# Shaping a helical minibinder against CheW

The starting design is a 66-residue minibinder that lays two helices against the bacterial chemotaxis protein CheW.

Target sequence: MAQALTALLAGGDDRQVISFEVAGQEFCLDVGSVRELRGFTEPTPMPDSPPYVTGVINLRGTVMPVIDLRARLGFAGLDAAARPVIVVIESGDDCAGLMVDAVCDTYTVAPEDVTPPPGFSEYSGDGLVSAVIKAGDKMIILLSADTLLPQGLAAAA

Starting binder: ERPFSLIDFLEELLEAVKEQLEEVEDSEDDDGADGEIKRLRELYDLVKEILERLEKVNARRARRRP

The two are predicted to dock like this:
Amino acid sequence: MAQALTALLAGGDDRQVISFEVAGQEFCLDVGSVRELRGFTEPTPMPDSPPYVTGVINLRGTVMPVIDLRARLGFAGLDAAARPVIVVIESGDDCAGLMVDAVCDTYTVAPEDVTPPPGFSEYSGDGLVSAVIKAGDKMIILLSADTLLPQGLAAAA
Amino acid sequence: ERPFSLIDFLEELLEAVKEQLEEVEDSEDDDGADGEIKRLRELYDLVKEILERLEKVNARRARRRP
Repeated sequence: MAQALTALLAGGDDRQVISFEVAGQEFCLDVGSVRELRGFTEPTPMPDSPPYVTGVINLRGTVMPVIDLRARLGFAGLDAAARPVIVVIESGDDCAGLMVDAVCDTYTVAPEDVTPPPGFSEYSGDGLVSAVIKAGDKMIILLSADTLLPQGLAAAA
Repeated sequence: ERPFSLIDFLEELLEAVKEQLEEVEDSEDDDGADGEIKRLRELYDLVKEILERLEKVNARRARRRP
């Protein structure tokens, strides 16, 4: 009984994340939210989209919006990355490409290194930041794929 | 609806960490709350360093040529 409880607590689920860089800061997403990584493909511009949506791409017959993560995070107009990468994310039936500056690596993150964001302000981005992860002497910001995906495409049903 | 700003988020995080650090220090948990104080202090320093770096990046973008 006590042994089983101890094993459950000690076996707290590590999570795997894929990290990437935007504006010199490292961010990550749960691996389960990432469909694939692709080199940059020029999106086709789309009128009347949010300012952080640069357009759409077609990946093997699937059309999806491309989100400029610099703009989504409040850094619109910064210098373009030399070789941006598209991180294809999904949640449910919705997909989007995240344009990031570079992809770093995968990490296995122990629960003790994860700090949930403080719940002290409704202006903290509507759950865009899921957690802050300490990795040695740097900080990695965990984002929510659900919050990143444009809601208007799915809500129309 | 206000667009998300990472700088604003980090400023709020910094204040929350500072407030939590003050609470731990006031509790006098055994003066050996060193682990929690150290963790919070390291988090504070990391957030502050990132915030300073991102503010420099934003200042470069906002500069009009003066």

At the beginning of helix 1, binder Leu6 rests against CheW's Phe27 and Phe75, while binder Phe4, in the preceding loop, meets CheW's Leu73 and Leu128. Binder Phe9 and Leu13 face the target loop carrying Pro117 and Pro118. Helix 2 runs past CheW's Lys134, Met139 and Gln25 toward its Leu78. All structures here are predicted, and every gain or loss is a computer model's judgement of them, not a measurement.

Each candidate is built from and compared with the reference, meaning the best design so far.

## Helix 1 and its leading loop

Q: What happens with Leu6Ile/Phe9Trp, both in helix 1?

A: The modelled interface improves, and this candidate becomes the reference. Binder Ile6 keeps the backbone hydrogen bond to CheW's Leu73 and the contacts with its Phe27 and Phe75, and adds packing against target Leu73 and Ile141. Binder Leu10 also reaches Ile141. The larger ring at position 9 stays on CheW's Val129 and exchanges its Pro117 and Ser124 for Tyr123 and Val132. Fuller coverage of a nonpolar surface probably helps, though the two substitutions cannot be separated here.

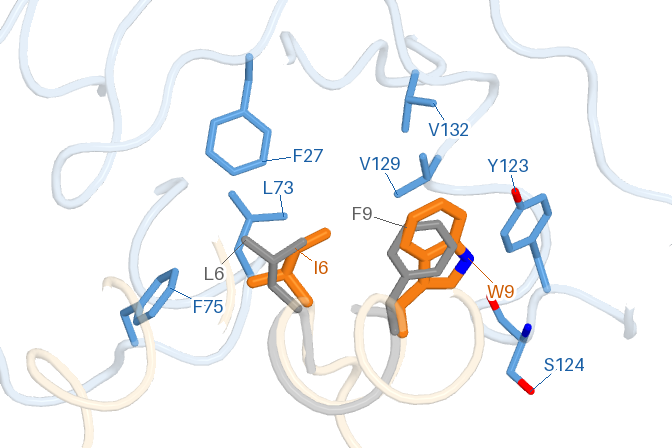
Leu6Ile/Phe9Trp, with old side chains in gray, new ones in orange, and CheW residues including Phe27, Leu73, Val129 and Val132 in blue. Only one of the repeated predictions is pictured each time, with dashes for its possible hydrogen bonds; a bond that most other predictions lack is treated as absent in the text.

Q: How does Phe4Leu/Leu13Ala/Ile50Val/Arg53Gln fare, spanning the loop and both helices?

A: The modelled interface deteriorates sharply. In the reference, binder Phe4 lies on CheW's Leu73 and Leu128, binder Leu13 on its Pro118, and binder Ile50 on its Gln25 and Met139, while binder Arg53 hydrogen-bonds to that Gln25. The candidate cannot be placed reliably. Every replacement is smaller, so it may lose several supports together.

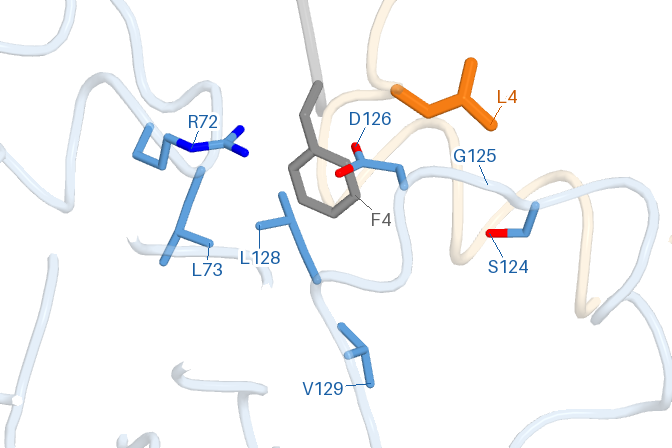
Phe4Leu near CheW's Leu73, Gly125 and Leu128.

Q: What about Ile6Val/Ala16Leu, which shrinks one helix 1 side chain and enlarges another?

A: A large deterioration follows, leaving no trustworthy pose. Valine may underfill the site that binder Ile6 occupies among CheW's Phe27, Leu73, Phe75 and Ile141. Alternatively, leucine may crowd target Phe120, where the small alanine sits in the reference.

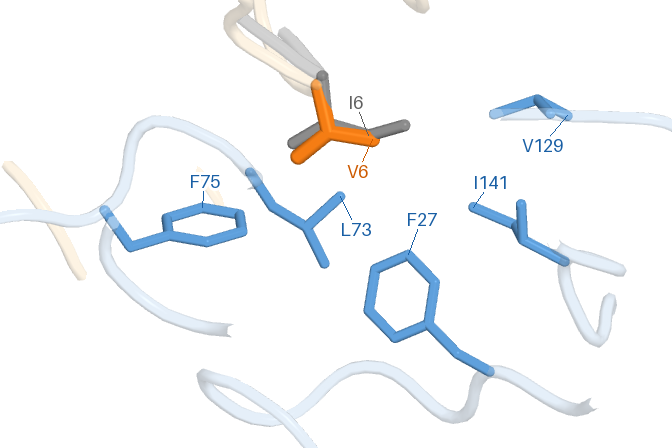
Ile6Val among CheW's Phe27, Leu73, Phe75 and Ile141.

## The two helices and the interface rim

Q: Suppose each helix takes a substitution, Ala16Pro/Leu43Asp?

A: The modelled interface deteriorates, and the binder's placement becomes uncertain. Proline replaces the alanine against CheW's Phe120 and tends to disrupt a helix. Aspartate brings a charge where leucine grazes CheW's Thr115, Val132 and Met139, a largely nonpolar patch. Either could be responsible.

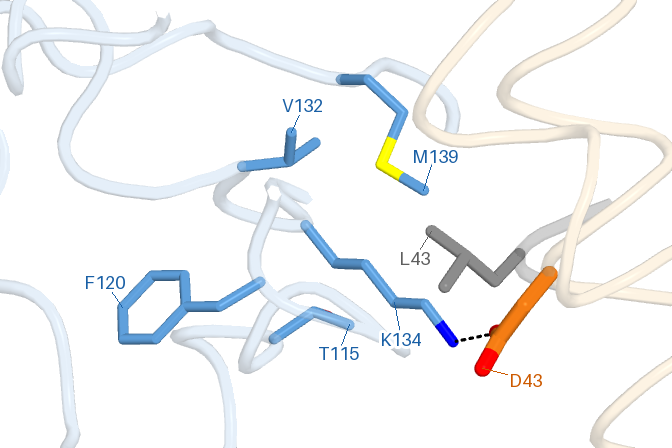
Leu43Asp beside CheW's Thr115, Val132 and Met139.

Q: Where does Phe4Leu/Glu42Lys/Leu43Arg/Arg61Ser lead?

A: To a steep deterioration, with no dependable structure to inspect. In the reference, binder Glu42 forms a salt bridge with CheW's Lys134, so lysine there could turn attraction into repulsion. The candidate also gives up the Phe4 ring, charges position 43, and shortens the arginine lying on CheW's Gly77 and Leu78. No single cause can be assigned.

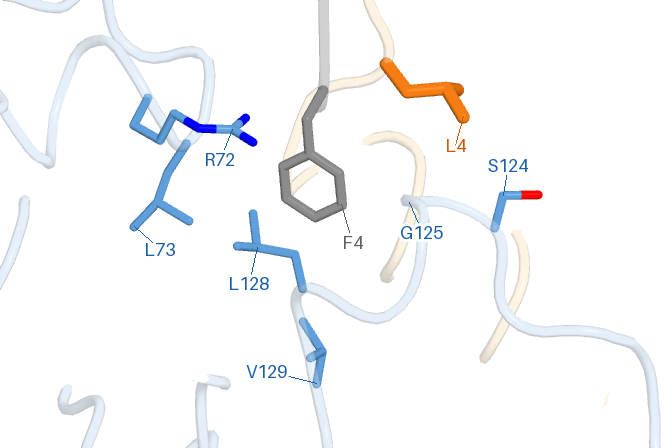
Phe4Leu, with the candidate laid onto the earlier design's pose, near CheW's Leu73 and Leu128.

Q: What does Ser5Thr do alone, in the binder's leading loop?

A: The modelled interface deteriorates greatly. The serine only brushes CheW's Leu73, and the candidate has no reliable pose, so the contacts do not explain the result. Perhaps a branched side chain disturbs the backbone just before helix 1.

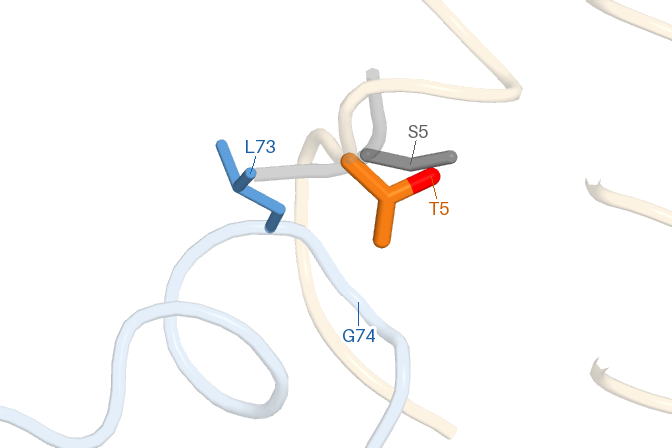
Ser5Thr next to CheW's Leu73 and Gly74.

Q: How do the helices respond to Glu12Met/Ala16Arg/Leu46Val/Arg61Phe?

A: Here the modelled interface deteriorates. Binder Met12 makes only glancing contact, as the glutamate does, and position 16 moves from CheW's Phe120 to its Pro118. Binder Val46 meets target Met139 instead of Lys134 and Lys138, while binder Phe61 keeps target Gly77 but loses Leu78. The hydrogen bond from binder Arg53 to CheW's Gln25 also disappears, suggesting a less well seated helix 2.

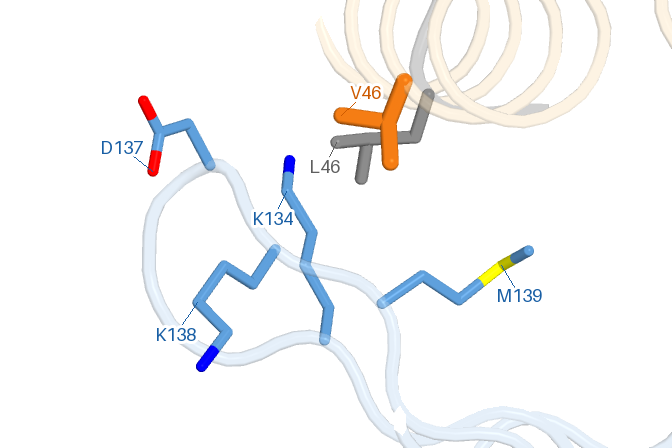
Leu46Val beside CheW's Lys134, Lys138 and Met139.

Q: And Arg61Lys, which keeps the positive charge near the end of helix 2?

A: The modelled interface holds about level, and the reference stays. Lysine retains CheW's Leu78 but not its Gly77. Binder Leu10 and Val57 lose their respective contacts with target Ile141 and Leu78, apparently at little cost.

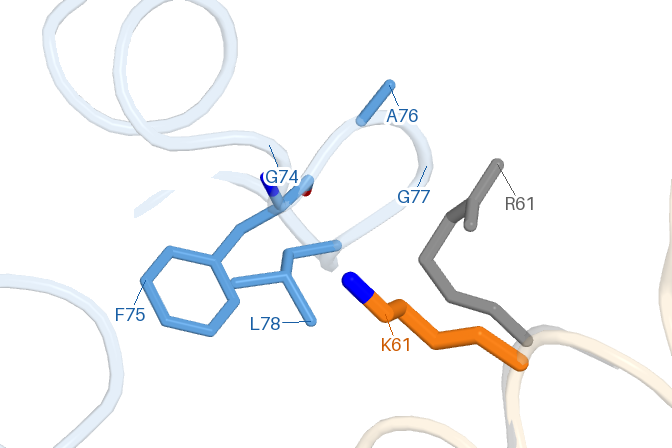
Arg61Lys along CheW's Ala76, Gly77 and Leu78.

Q: What comes of Glu12Met/Arg53Tyr, which removes a charge from each helix?

A: The modelled interface deteriorates severely, and the pose is in doubt. Binder Glu12 hardly meets CheW's Tyr123 in the reference, whereas binder Arg53 hydrogen-bonds to its Gln25. A rigid tyrosine may be unable to reproduce that bond, though the methionine could also contribute.

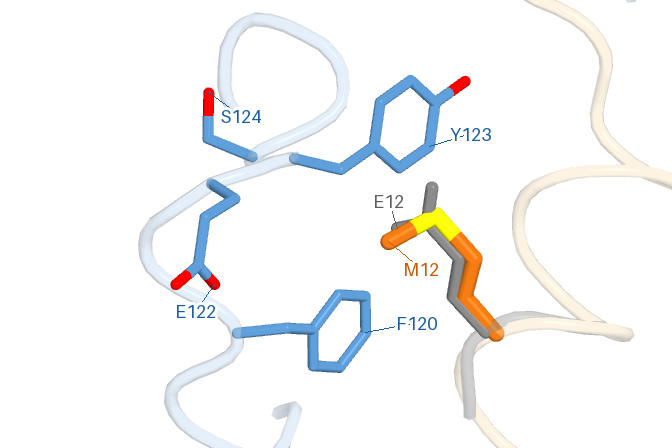
Glu12Met near CheW's Phe120, Glu122 and Tyr123.

Q: What follows from Leu43Asn, midway along helix 2?

A: The result is a deterioration. Asparagine still skims CheW's Thr115 and Met139 but no longer its Val132, and binder Leu10 leaves target Ile141. Together with the aspartate and arginine candidates, this suggests that position 43 prefers a nonpolar side chain, possibly for the binder's own packing too.

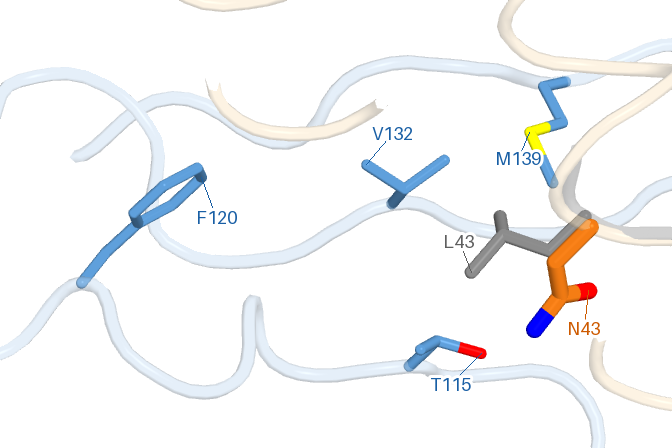
Leu43Asn beside CheW's Thr115, Val132 and Met139.

## Facing CheW's proline loop

Q: How does Leu13Phe in helix 1 turn out?

A: The modelled interface improves, and Phe13 joins the reference. Leucine rests only on CheW's Pro118, while phenylalanine keeps that contact and extends to its Thr115 and Val132. A broad aromatic ring seems well suited to spanning the proline loop and the neighbouring strand.

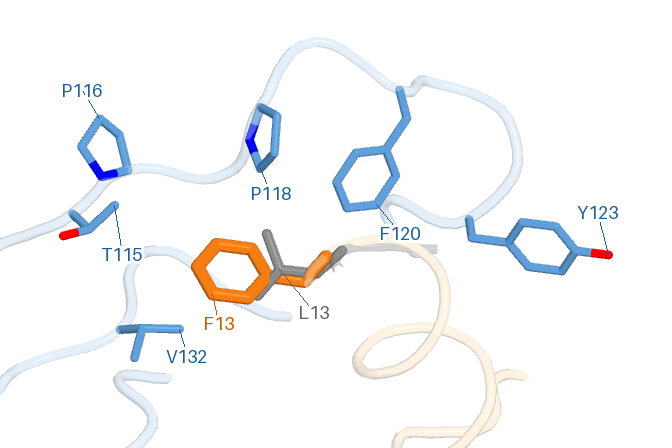
Leu13Phe against CheW's Thr115, Pro118 and Val132.

Q: What about Arg2Tyr/Ser5Ala/Trp9Leu/Phe13Tyr, across the leading loop and helix 1?

A: The deterioration is large, with no convincing placement. Binder Arg2 and Ser5 have little or no target contact in the reference, but binder Trp9 covers CheW's Pro117, Ser124, Val129 and Val132. Leucine may leave that patch partly bare, and tyrosine at position 13 may push a hydroxyl into mostly nonpolar surroundings. The loop substitutions could matter too.

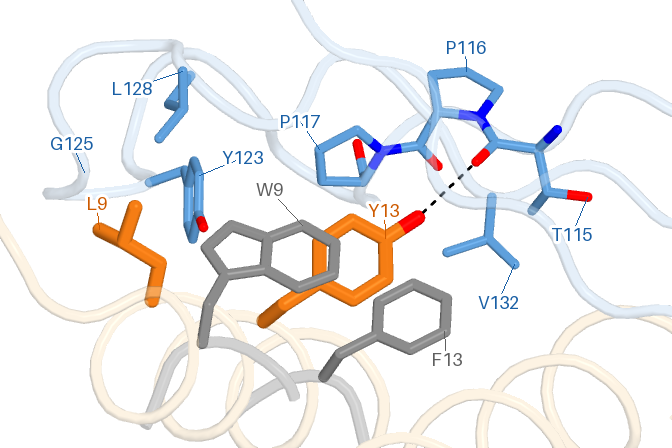
Phe13Tyr and Trp9Leu near CheW's Thr115, Pro117 and Val132.

Q: Suppose Trp9Phe alone restores the starting residue?

A: The modelled interface deteriorates. Phenylalanine keeps CheW's Pro117 and Val129 and picks up its Phe120, but lets go of its Ser124 and Val132. A new contact between binder Phe13 and target Pro117 does not compensate. Tryptophan itself therefore matters in this reference, probably through the reach of its double ring.

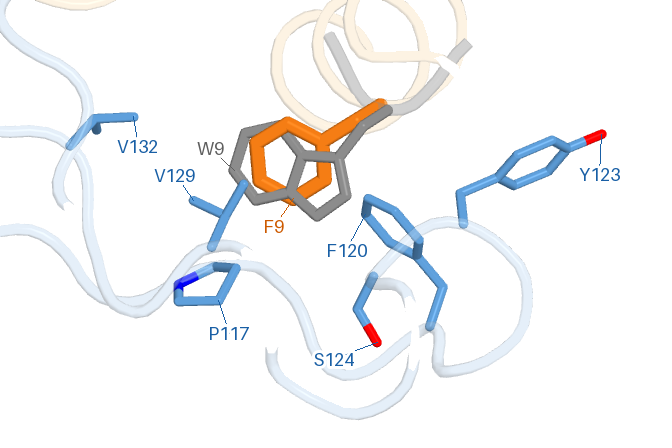
Trp9Phe among CheW's Pro117, Phe120, Val129 and Val132.

## Helix 2 and the edges of the site

Q: What does Arg61Ala do near the end of helix 2?

A: It improves the modelled interface and is carried forward. In the current reference, the arginine touches CheW's Leu78 but also lies close to its positively charged Arg70. Alanine settles against target Gly77 and plausibly relieves that repulsion, which fits the lack of change with lysine. Serine and phenylalanine also remove the charge, but their accompanying substitutions may mask any benefit.

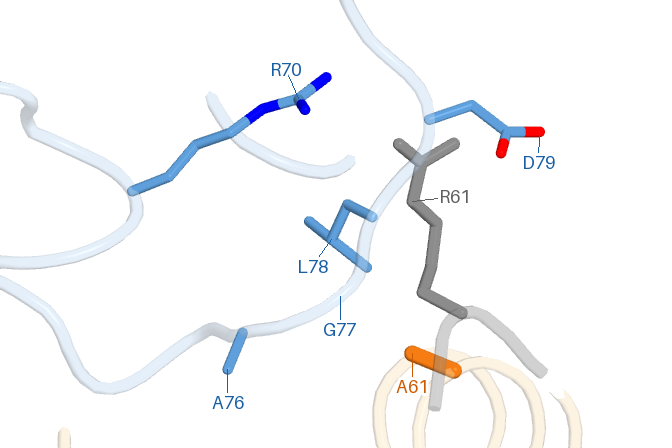
Arg61Ala near CheW's Arg70, Gly77 and Leu78.

Q: How does Asp31Arg/Gly35Lys/Val47Ala/Arg60Glu fare, all within helix 2?

A: The modelled interface improves, and all four enter the reference. Binder Ala47 nestles against CheW's Met139, which valine only grazes. The other three positions have no consistent target contact before or after, and binder Leu10 and Phe13 lose target Ile141 and Thr115, respectively. The contacts explain little here, though a closer fit or a steadier helix without glycine might contribute.

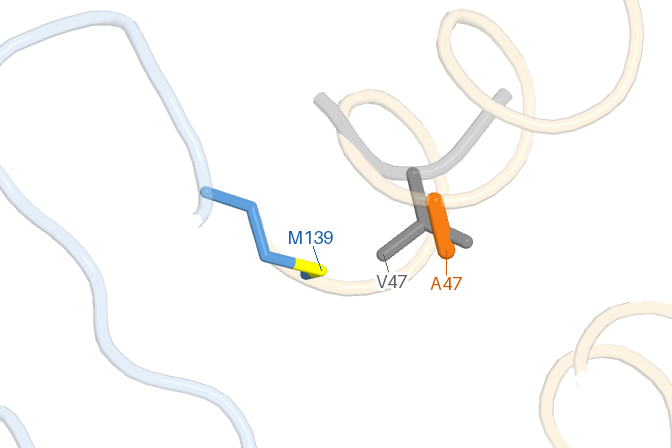
Val47Ala beside CheW's Met139.

Q: And Phe4Glu, back in the leading loop?

A: The modelled interface deteriorates. Phenylalanine lies against CheW's Leu73 and Leu128, whereas glutamate merely brushes its Arg72 and Leu128. The nearby positive charge apparently cannot repay the lost nonpolar packing.

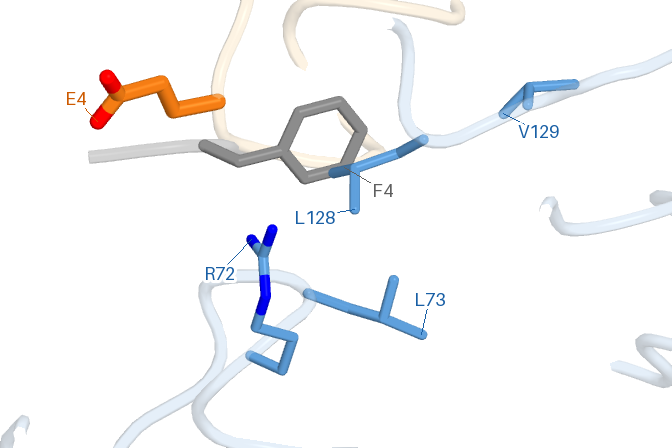
Phe4Glu near CheW's Arg72, Leu73 and Leu128.

## The whole interface

The best design carries Leu6Ile/Phe9Trp/Leu13Phe/Asp31Arg/Gly35Lys/Val47Ala/Arg60Glu/Arg61Ala. Its interface is confidently predicted and greatly improved over the start.

Final binder: ERPFSIIDWLEEFLEAVKEQLEEVEDSEDDRGADKEIKRLRELYDLAKEILERLEKVNAEAARRRP

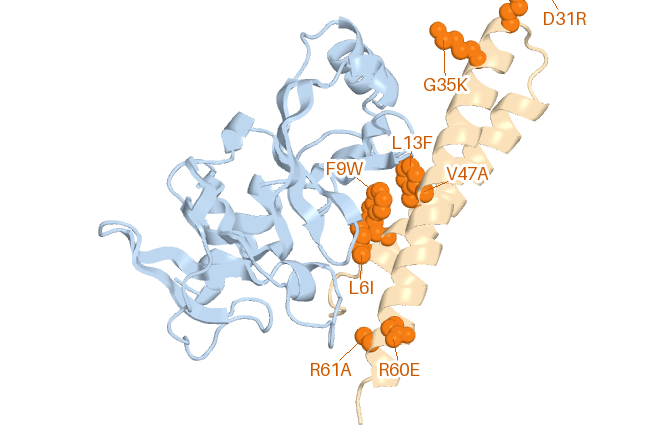
The final complex, with CheW pale blue, the binder pale orange, and side chains that differ from the start as orange spheres.

Against CheW, the predictions favor a nonpolar ridge along the binder's leading loop and helix 1. Binder Phe4 covers target Leu73 and Leu128, and binder Ile6 fits among target Phe27, Phe75 and Ile141 while holding a backbone hydrogen bond to Leu73. Large aromatics, Trp9 and Phe13, bridge CheW's proline loop and Val132.

Along helix 2, the favored design keeps nonpolar Leu43 on target Thr115 and gathers Leu46, Ala47 and Ile50 around target Met139. Its polar links join binder Arg39, Glu42, Arg53 and Arg64 to CheW's Thr115, Lys134, Gln25 and Asp79, respectively. A small, neutral residue suits binder position 61.

The predictions argue against glutamate at binder position 4, threonine at 5, a smaller ring at 9 and a polar side chain at 43. Less certainly, since the evidence comes from combined substitutions, they discourage shrinking Ile6, putting proline or a bulky residue at 16, and replacing Glu42 or Arg53.